Biochemist: How does a nanobody grip a surface that mixes acidic and basic side chains with exposed loop backbone and hydrophobic stretches of helix? Every polar group it covers loses water and needs a new partner. Our target is a metalloregulator ArsR/SmtB family transcription factor from Pseudomonadota.

The target sequence is: MQAVTIQPETIFRSLADETRLRIIHLMAVTGEEACLCELADSLLEPPYKLSRHLKILRQAGLLSSYKDGRWVYHRLVAEPACLETVYAAVRALPGPDQVYRADRARFGERMGLREDGRCRVGILSGKLKHRPGETGDGHETPSRHNGQTKHFGTKVAS

The starting nanobody is: EVQLVESGGGLVQAGGSLRLSCAASGRTFRIPYMGWFRQAPGKERTFVARINLVIGSTYYADSVKGRFTISRDNAKNTVYLQMNSLKPEDTAIYYCAATDRASADPDYNYWGQGTQVTVSS

Folding the sequences together gives this model.
Amino acid sequence: MQAVTIQPETIFRSLADETRLRIIHLMAVTGEEACLCELADSLLEPPYKLSRHLKILRQAGLLSSYKDGRWVYHRLVAEPACLETVYAAVRALPGPDQVYRADRARFGERMGLREDGRCRVGILSGKLKHRPGETGDGHETPSRHNGQTKHFGTKVAS
Amino acid sequence: EVQLVESGGGLVQAGGSLRLSCAASGRTFRIPYMGWFRQAPGKERTFVARINLVIGSTYYADSVKGRFTISRDNAKNTVYLQMNSLKPEDTAIYYCAATDRASADPDYNYWGQGTQVTVSS
């Protein structure tokens, strides 16, 4: 992450979008990191659209990403400390409460599909799959993680 | 600010059970996570369990899976750690922790004073 200079207008420009606000709101309220597939099923948005939004948020310095096995996790950036104030503002501003609640409910269901706190299941909605005709994300044998830290996953990959 | 108060520690024989409580007060509405850590004499503090207060998901250290259960009572702003099948290696000071940070920063920024759990053989 390049945190040496964060332009305030870049932060607010990155938040000036309904979908990006839903992403940040979901992550700020839950405090959870998320895979693309989990965000797609939670927001009911196609993964190719979400990938573009995630890139914008990463380039603005609000998200970082890392790879753990075959899964890429995205999470809210903690530094500089003023970013926590931005996230608090997103949580506090009036918004489409029913949309935010539905996003959280579906995300909670996705969290129930994790094994040892890690993603195991790809996108469940067929119409949200990466491309038409794609079926099944493959079945994987569960794998163990050394999840003794306060935070899972220490590797970052785009 | 948030204050955390642990209770329920004590002396128990191996194979026994204890239930720890952590009551949170203050600005608790902004707390998405609460959890338990432990520190054995001469060792680093290590993660035990956490619960997401918004969506209810739980996570456990491998060393305690199947034996410990974290739960919550949101009406009382309290989390619990039910510890069953206790072993001498579970002997430690147990700390309740919470974070009001929305980022996935691994640091918890509120900590209780700790409660001693001693498991005799």

Structural biologist: All the structures and binding outcomes here are computed, not measured. Numbering runs sequentially along each chain, without an antibody scheme. In the starting model, the binder's CDR1 meets the target loop at Gly31 and Glu32, CDR2 reaches the target helix carrying Met111, and CDR3 lies near target Arg75 and Glu84.

Biochemist: Does the nanobody bind better with Ser57 to Arg, in CDR2?

Structural biologist: No, it is predicted to bind about the same. Arginine rests against target Met111, as serine does. The pose shifts, losing contacts with target Gly117 and Leu76 and the salt bridge from binder Lys65 to target Asp116. The starting design remains the running best.

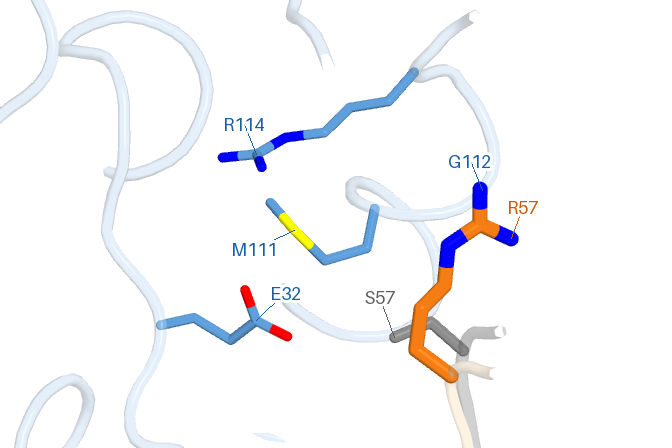
Binder Ser57 to Arg, with the old side chain gray, the new one orange, and target Glu32, Met111, Gly112 and Arg114 blue. Here and below, any dashes link polar atoms that lie close in one sampled model; the description keeps to bonds found in a majority of the models.

Biochemist: Does Ile55 to Phe, also in CDR2, make a better or a worse binder?

Structural biologist: A far worse one, by prediction. Isoleucine nestles against target Phe107, Gly108 and Met111, whereas the variant has no reliable pose. A rigid ring may be too bulky so close to the helix. Ile55 stays.

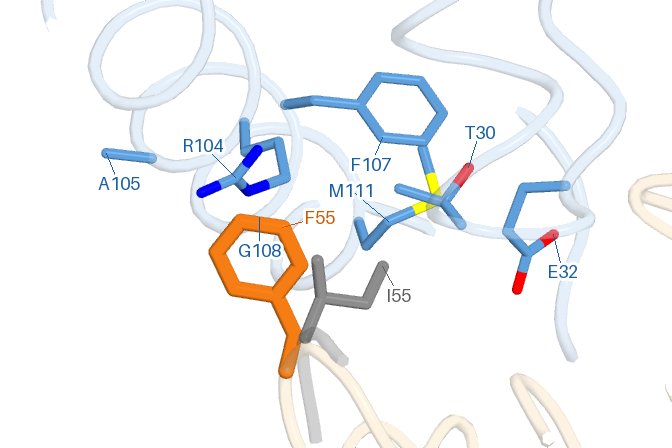
Binder Ile55 to Phe, overlaid on the earlier pose near target Phe107, Gly108 and Met111.

Biochemist: Up, down or flat: where does Arg101 to Thr, in CDR3, take binding?

Structural biologist: Predicted binding goes sharply down. Arginine lies against target Glu84 and forms a salt bridge with it. The variant cannot be placed confidently, plausibly because short, neutral threonine cannot supply that pairing. Arg101 is kept.

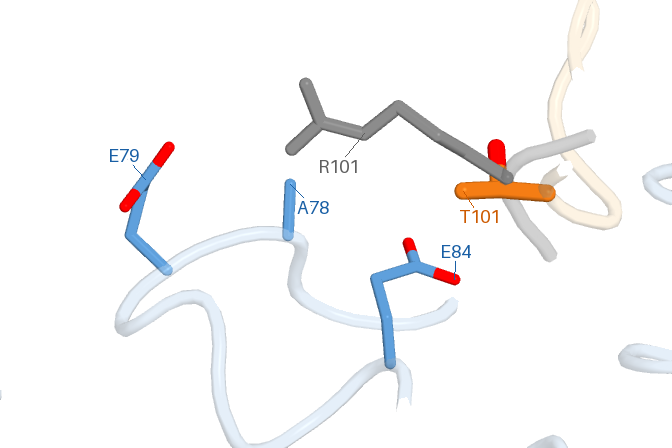
Binder Arg101 to Thr, overlaid on the earlier pose near target Ala78, Glu79 and Glu84.

Biochemist: Is Asn52 to Val, in CDR2, expected to enhance or reduce affinity?

Structural biologist: It is expected to reduce it greatly. Asparagine hydrogen-bonds to the backbone of target Thr30. Valine's side chain cannot, which may explain why no dependable pose emerges. Asn52 stays.

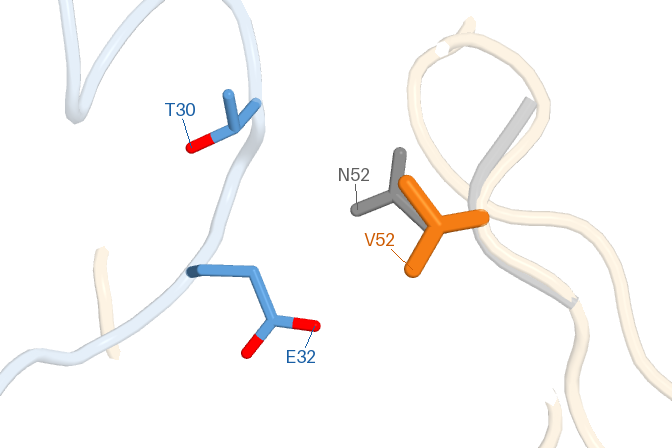
Binder Asn52 to Val, overlaid on the earlier pose beside target Thr30 and Glu32.

Biochemist: How would you characterise the impact of Ser57 to Tyr on the bound state?

Structural biologist: The modelled bound state is stabilised. Tyrosine keeps serine's contact with target Met111, and its ring perhaps offers the methionine a broader surface. The pose shifts: binder Tyr33 gains a hydrogen bond to the backbone of target Gly31, while contacts with target Gly117 and Leu76 disappear. This design becomes the running best.

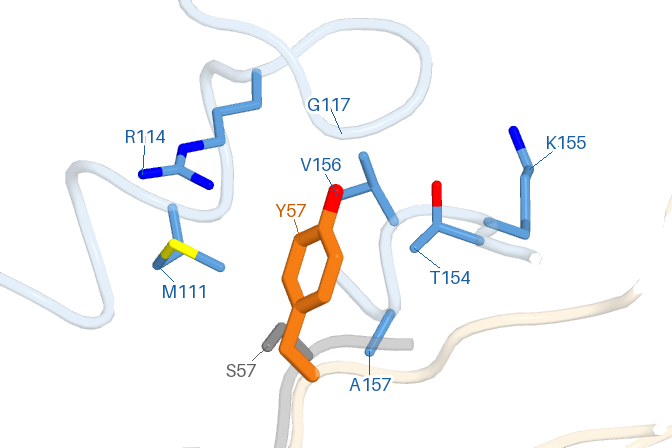
Binder Ser57 to Tyr, with target Met111, Arg114, Gly117 and Thr154 through Ala157.

Biochemist: How would Thr58 to Pro, next door in CDR2, change the interaction?

Structural biologist: The prediction is that it likely wouldn't. Neither residue touches the target consistently, and a new contact between binder Ile55 and target Glu32 brings no evident benefit. Thr58 is retained.

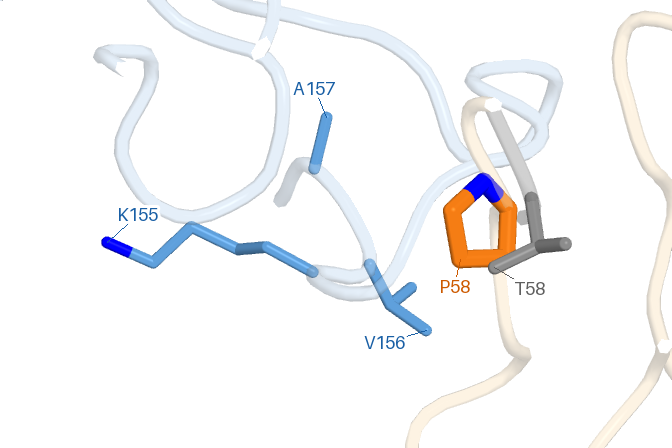
Binder Thr58 to Pro, with target Lys155, Val156 and Ala157.

Biochemist: With Tyr57 in place, does the nanobody bind better with Asn52 to Val?

Structural biologist: No, predicted binding is far worse. In the running best, asparagine hydrogen-bonds to target Glu32 as well as the Thr30 backbone. Valine again leaves the pose uncertain, suggesting that these polar groups need a partner. The substitution is dropped.

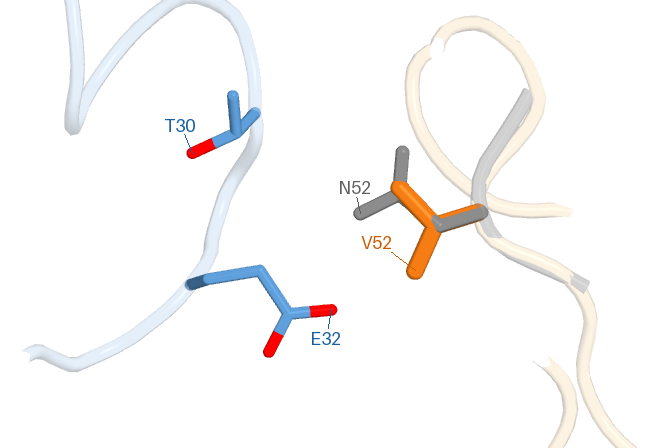
Binder Asn52 to Val, overlaid on the Tyr57 design's pose beside target Thr30 and Glu32.

Biochemist: Could you assess whether Pro32 to Tyr, in CDR1, gives a better or a worse binder?

Structural biologist: A much worse binder is predicted, with no trustworthy pose. Proline only grazes target Val29 and Thr30, so its contacts hardly explain the loss. It may shape the loop, or tyrosine may lack room. Pro32 stays.

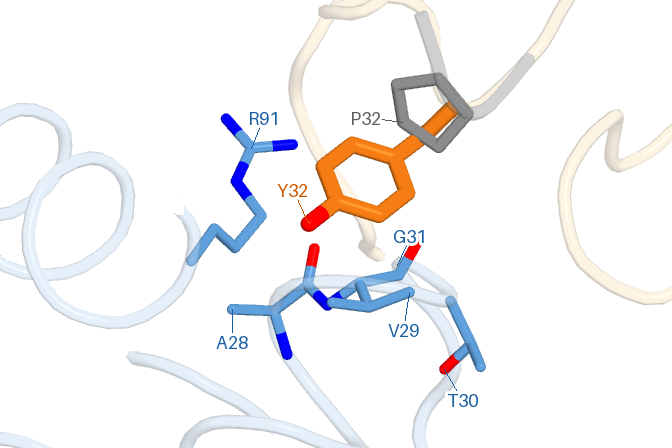
Binder Pro32 to Tyr, overlaid on the earlier pose near target Val29, Thr30, Gly31 and Arg91.

Biochemist: Is binding up, down or flat with Tyr33 to Asn, also in CDR1?

Structural biologist: Steeply down, as computed. Tyrosine lies against target Gly31 and Glu32, hydrogen-bonding to the glycine's backbone and to the glutamate. The variant has no convincing placement. Asparagine is polar too, but may be too short to reach those partners. The running best is unchanged.

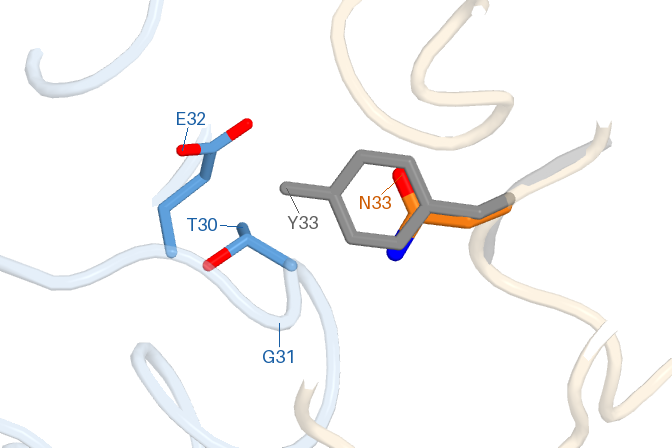
Binder Tyr33 to Asn, overlaid on the earlier pose beside target Thr30, Gly31 and Glu32.

Biochemist: Would you expect Tyr59 to Thr, in CDR2, to be affinity-enhancing or affinity-reducing?

Structural biologist: It is expected to be strongly reducing. In the running best, this tyrosine hydrogen-bonds to target Glu32. Threonine's hydroxyl probably cannot span that distance, though there is no reliable pose to inspect. Tyr59 is kept.

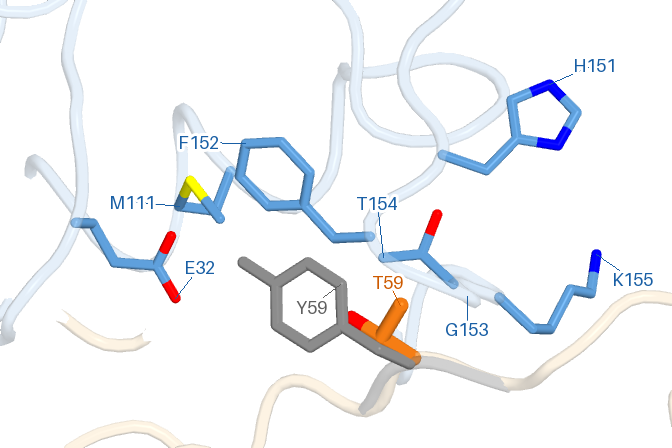
Binder Tyr59 to Thr, overlaid on the earlier pose near target Glu32, Met111 and Phe152.

Biochemist: What does Ala104 to Phe, in CDR3, do to the bound state?

Structural biologist: It is predicted to stabilise it. Alanine touches target Glu33 and Arg75, and phenylalanine extends to target Glu32 too. Charged side chains have hydrocarbon stems, which the ring may cover. As the pose shifts, binder Pro32 meets target Thr30 and binder Ser103 regains target Leu76, while binder Tyr33 loses its hydrogen bond to target Gly31. Phe104 joins Tyr57 in the running best.

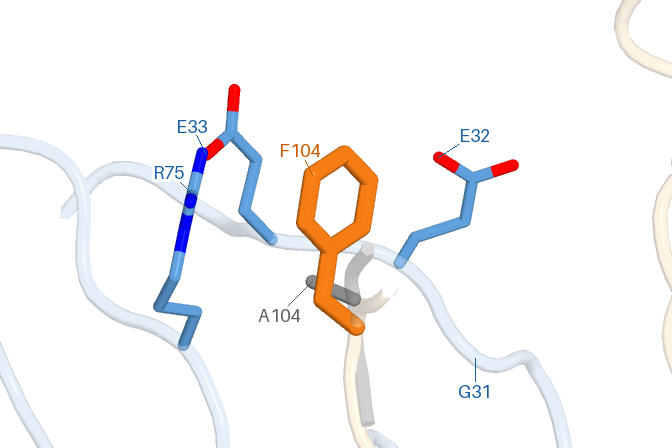
Binder Ala104 to Phe, with target Gly31, Glu32, Glu33 and Arg75.

Biochemist: How would Ile55 to Trp alter the interaction?

Structural biologist: It would weaken it greatly, according to the prediction. Isoleucine's fit against target Phe107, Gly108 and Met111 gives way to an uncertain pose. Both aromatic replacements fare badly, so shape seems to matter here beyond hydrophobicity. Ile55 stays.

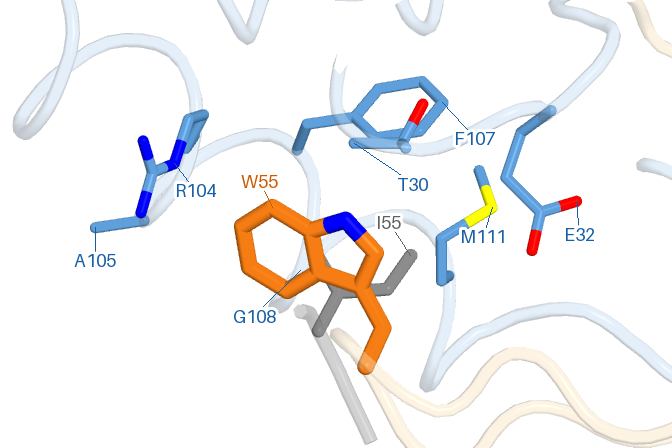
Binder Ile55 to Trp, with target Arg104, Phe107, Gly108 and Met111.

Biochemist: Does the nanobody bind better with Tyr57 to Arg?

Structural biologist: No, modelled binding is worse. Arginine keeps the contact with target Met111 and adds a hydrogen bond to its backbone. Elsewhere, hydrogen bonds form to target Glu32 and Leu76, and binder Arg101 regains its salt bridge with target Glu84. However, binder Pro32 leaves target Thr30, and binder Lys65 loses its salt bridge with target Asp116. These mixed changes don't clearly explain the result. Tyr57 is retained.

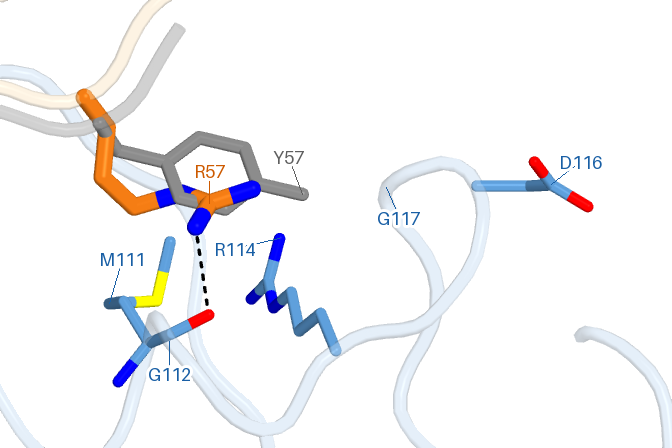
Binder Tyr57 to Arg, with target Met111, Arg114 and Asp116.

Biochemist: Does Tyr57 to Phe turn it into a better or a worse binder?

Structural biologist: A far worse one in the prediction, without a dependable pose. Only the hydroxyl is removed, and tyrosine's packing against target Met111 doesn't explain such a drop. The running best keeps Tyr57.

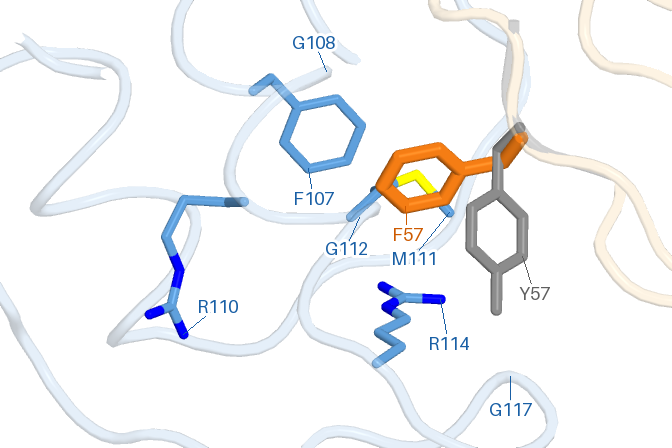
Binder Tyr57 to Phe, overlaid on the earlier pose near target Phe107, Met111 and Arg114.

Biochemist: Up, down or flat for Val54 to Ile, in CDR2?

Structural biologist: Computed binding is flat. Valine touches target Val29, and isoleucine also reaches target Thr30, but the extra carbon apparently adds little. Val54 stays.

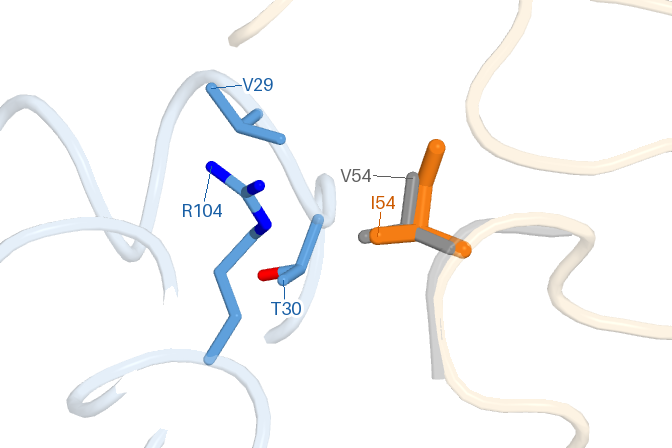
Binder Val54 to Ile, with target Val29, Thr30 and Arg104.

Biochemist: Is Tyr57 to Ser expected to enhance or reduce affinity?

Structural biologist: It is expected to do neither. Serine still touches target Met111. Binder Ile55 gains contacts with target Thr30 and Arg104, while binder Tyr59 loses its hydrogen bond to target Glu32. Tyrosine's earlier advantage over serine is not evident with Phe104 present, so it seems to depend on context. Tyr57 is still carried forward.

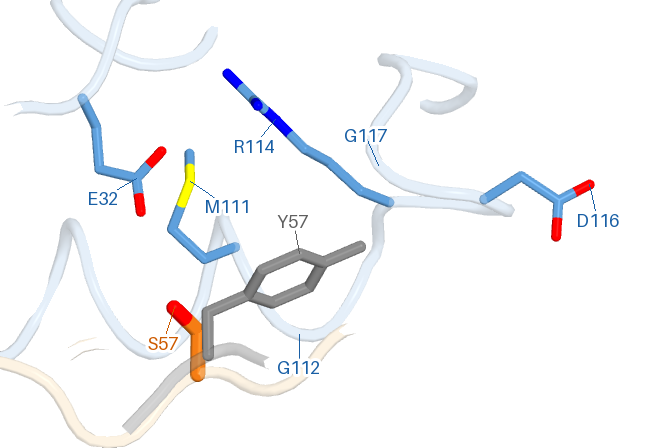
Binder Tyr57 to Ser, with target Glu32, Met111, Arg114 and Asp116.

Biochemist: How does Tyr33 to Gln affect the bound state?

Structural biologist: The predicted bound state is stabilised. In the running best, tyrosine merely leans on target Gly31, whereas glutamine hydrogen-bonds to that residue's backbone. Being one carbon longer than asparagine may give it the reach, although the two amides appear in different backgrounds. Binder Ile55 gains contact with target Arg104, and binder Tyr59 trades its hydrogen bond to target Glu32 for contact with target Asp116. Binder Arg50 also approaches target Arg114, a possible repulsion. This design becomes the running best.

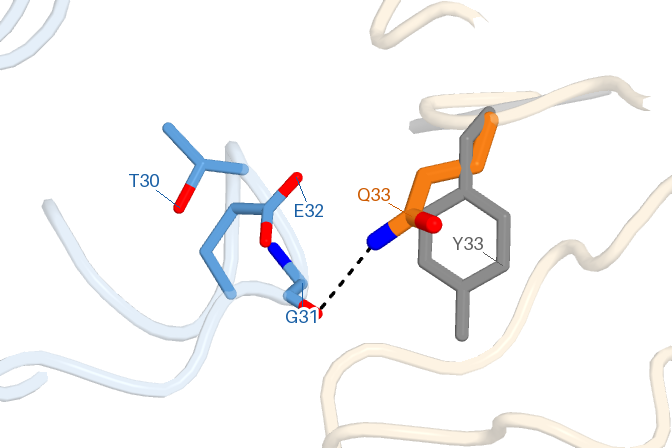
Binder Tyr33 to Gln, with target Thr30, Gly31 and Glu32.

Biochemist: Which design is best overall?

Structural biologist: The one combining Tyr33 to Gln, Ser57 to Tyr and Ala104 to Phe. It is predicted to bind far better than the start, and its interface is modelled with confidence.

Its sequence is: EVQLVESGGGLVQAGGSLRLSCAASGRTFRIPQMGWFRQAPGKERTFVARINLVIGYTYYADSVKGRFTISRDNAKNTVYLQMNSLKPEDTAIYYCAATDRASFDPDYNYWGQGTQVTVSS

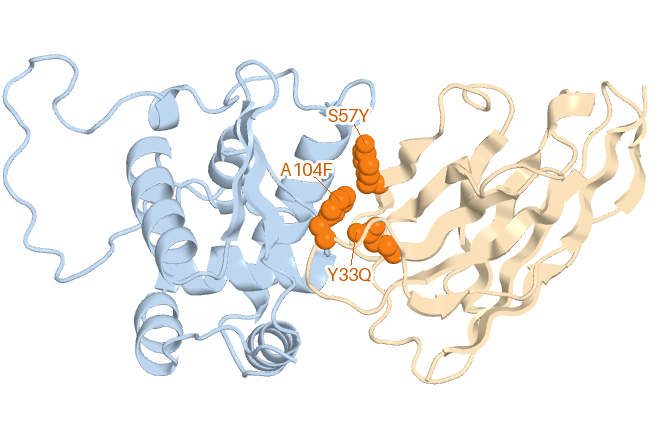
The whole final complex, with the target pale blue, the binder pale orange, and the side chains that differ from the start as orange spheres.

Biochemist: So what does this target want from a binder?

Structural biologist: The predictions favor polar partners of suitable length for target Thr30 through Glu32. Binder Asn52 and Gln33 hydrogen-bond to that backbone, and binder Asn52 and Arg50 engage the glutamate. Alongside, they favor an aromatic ring at binder position 104, lying over target Glu32, Glu33 and Arg75.

Against the target's Met111 helix, they favor a branched aliphatic residue at binder position 55. Tyrosine suits binder position 57, with serine comparable once Phe104 is present. Binder Ala102 and Ser103 hydrogen-bond to target Glu84, and binder Lys65 pairs with target Asp116, though no substitution tests these.

On the binder, the predictions argue against aromatics at 55, valine at 52, tyrosine at 32, asparagine at 33, and phenylalanine or arginine in place of Tyr57. They also disfavor shortening Tyr59 or Arg101 to threonine, even though Arg101 makes no steady contact in the final model. Overall, they favor side chains whose reach and shape match the local surface, since an added contact alone does not reliably improve predicted binding.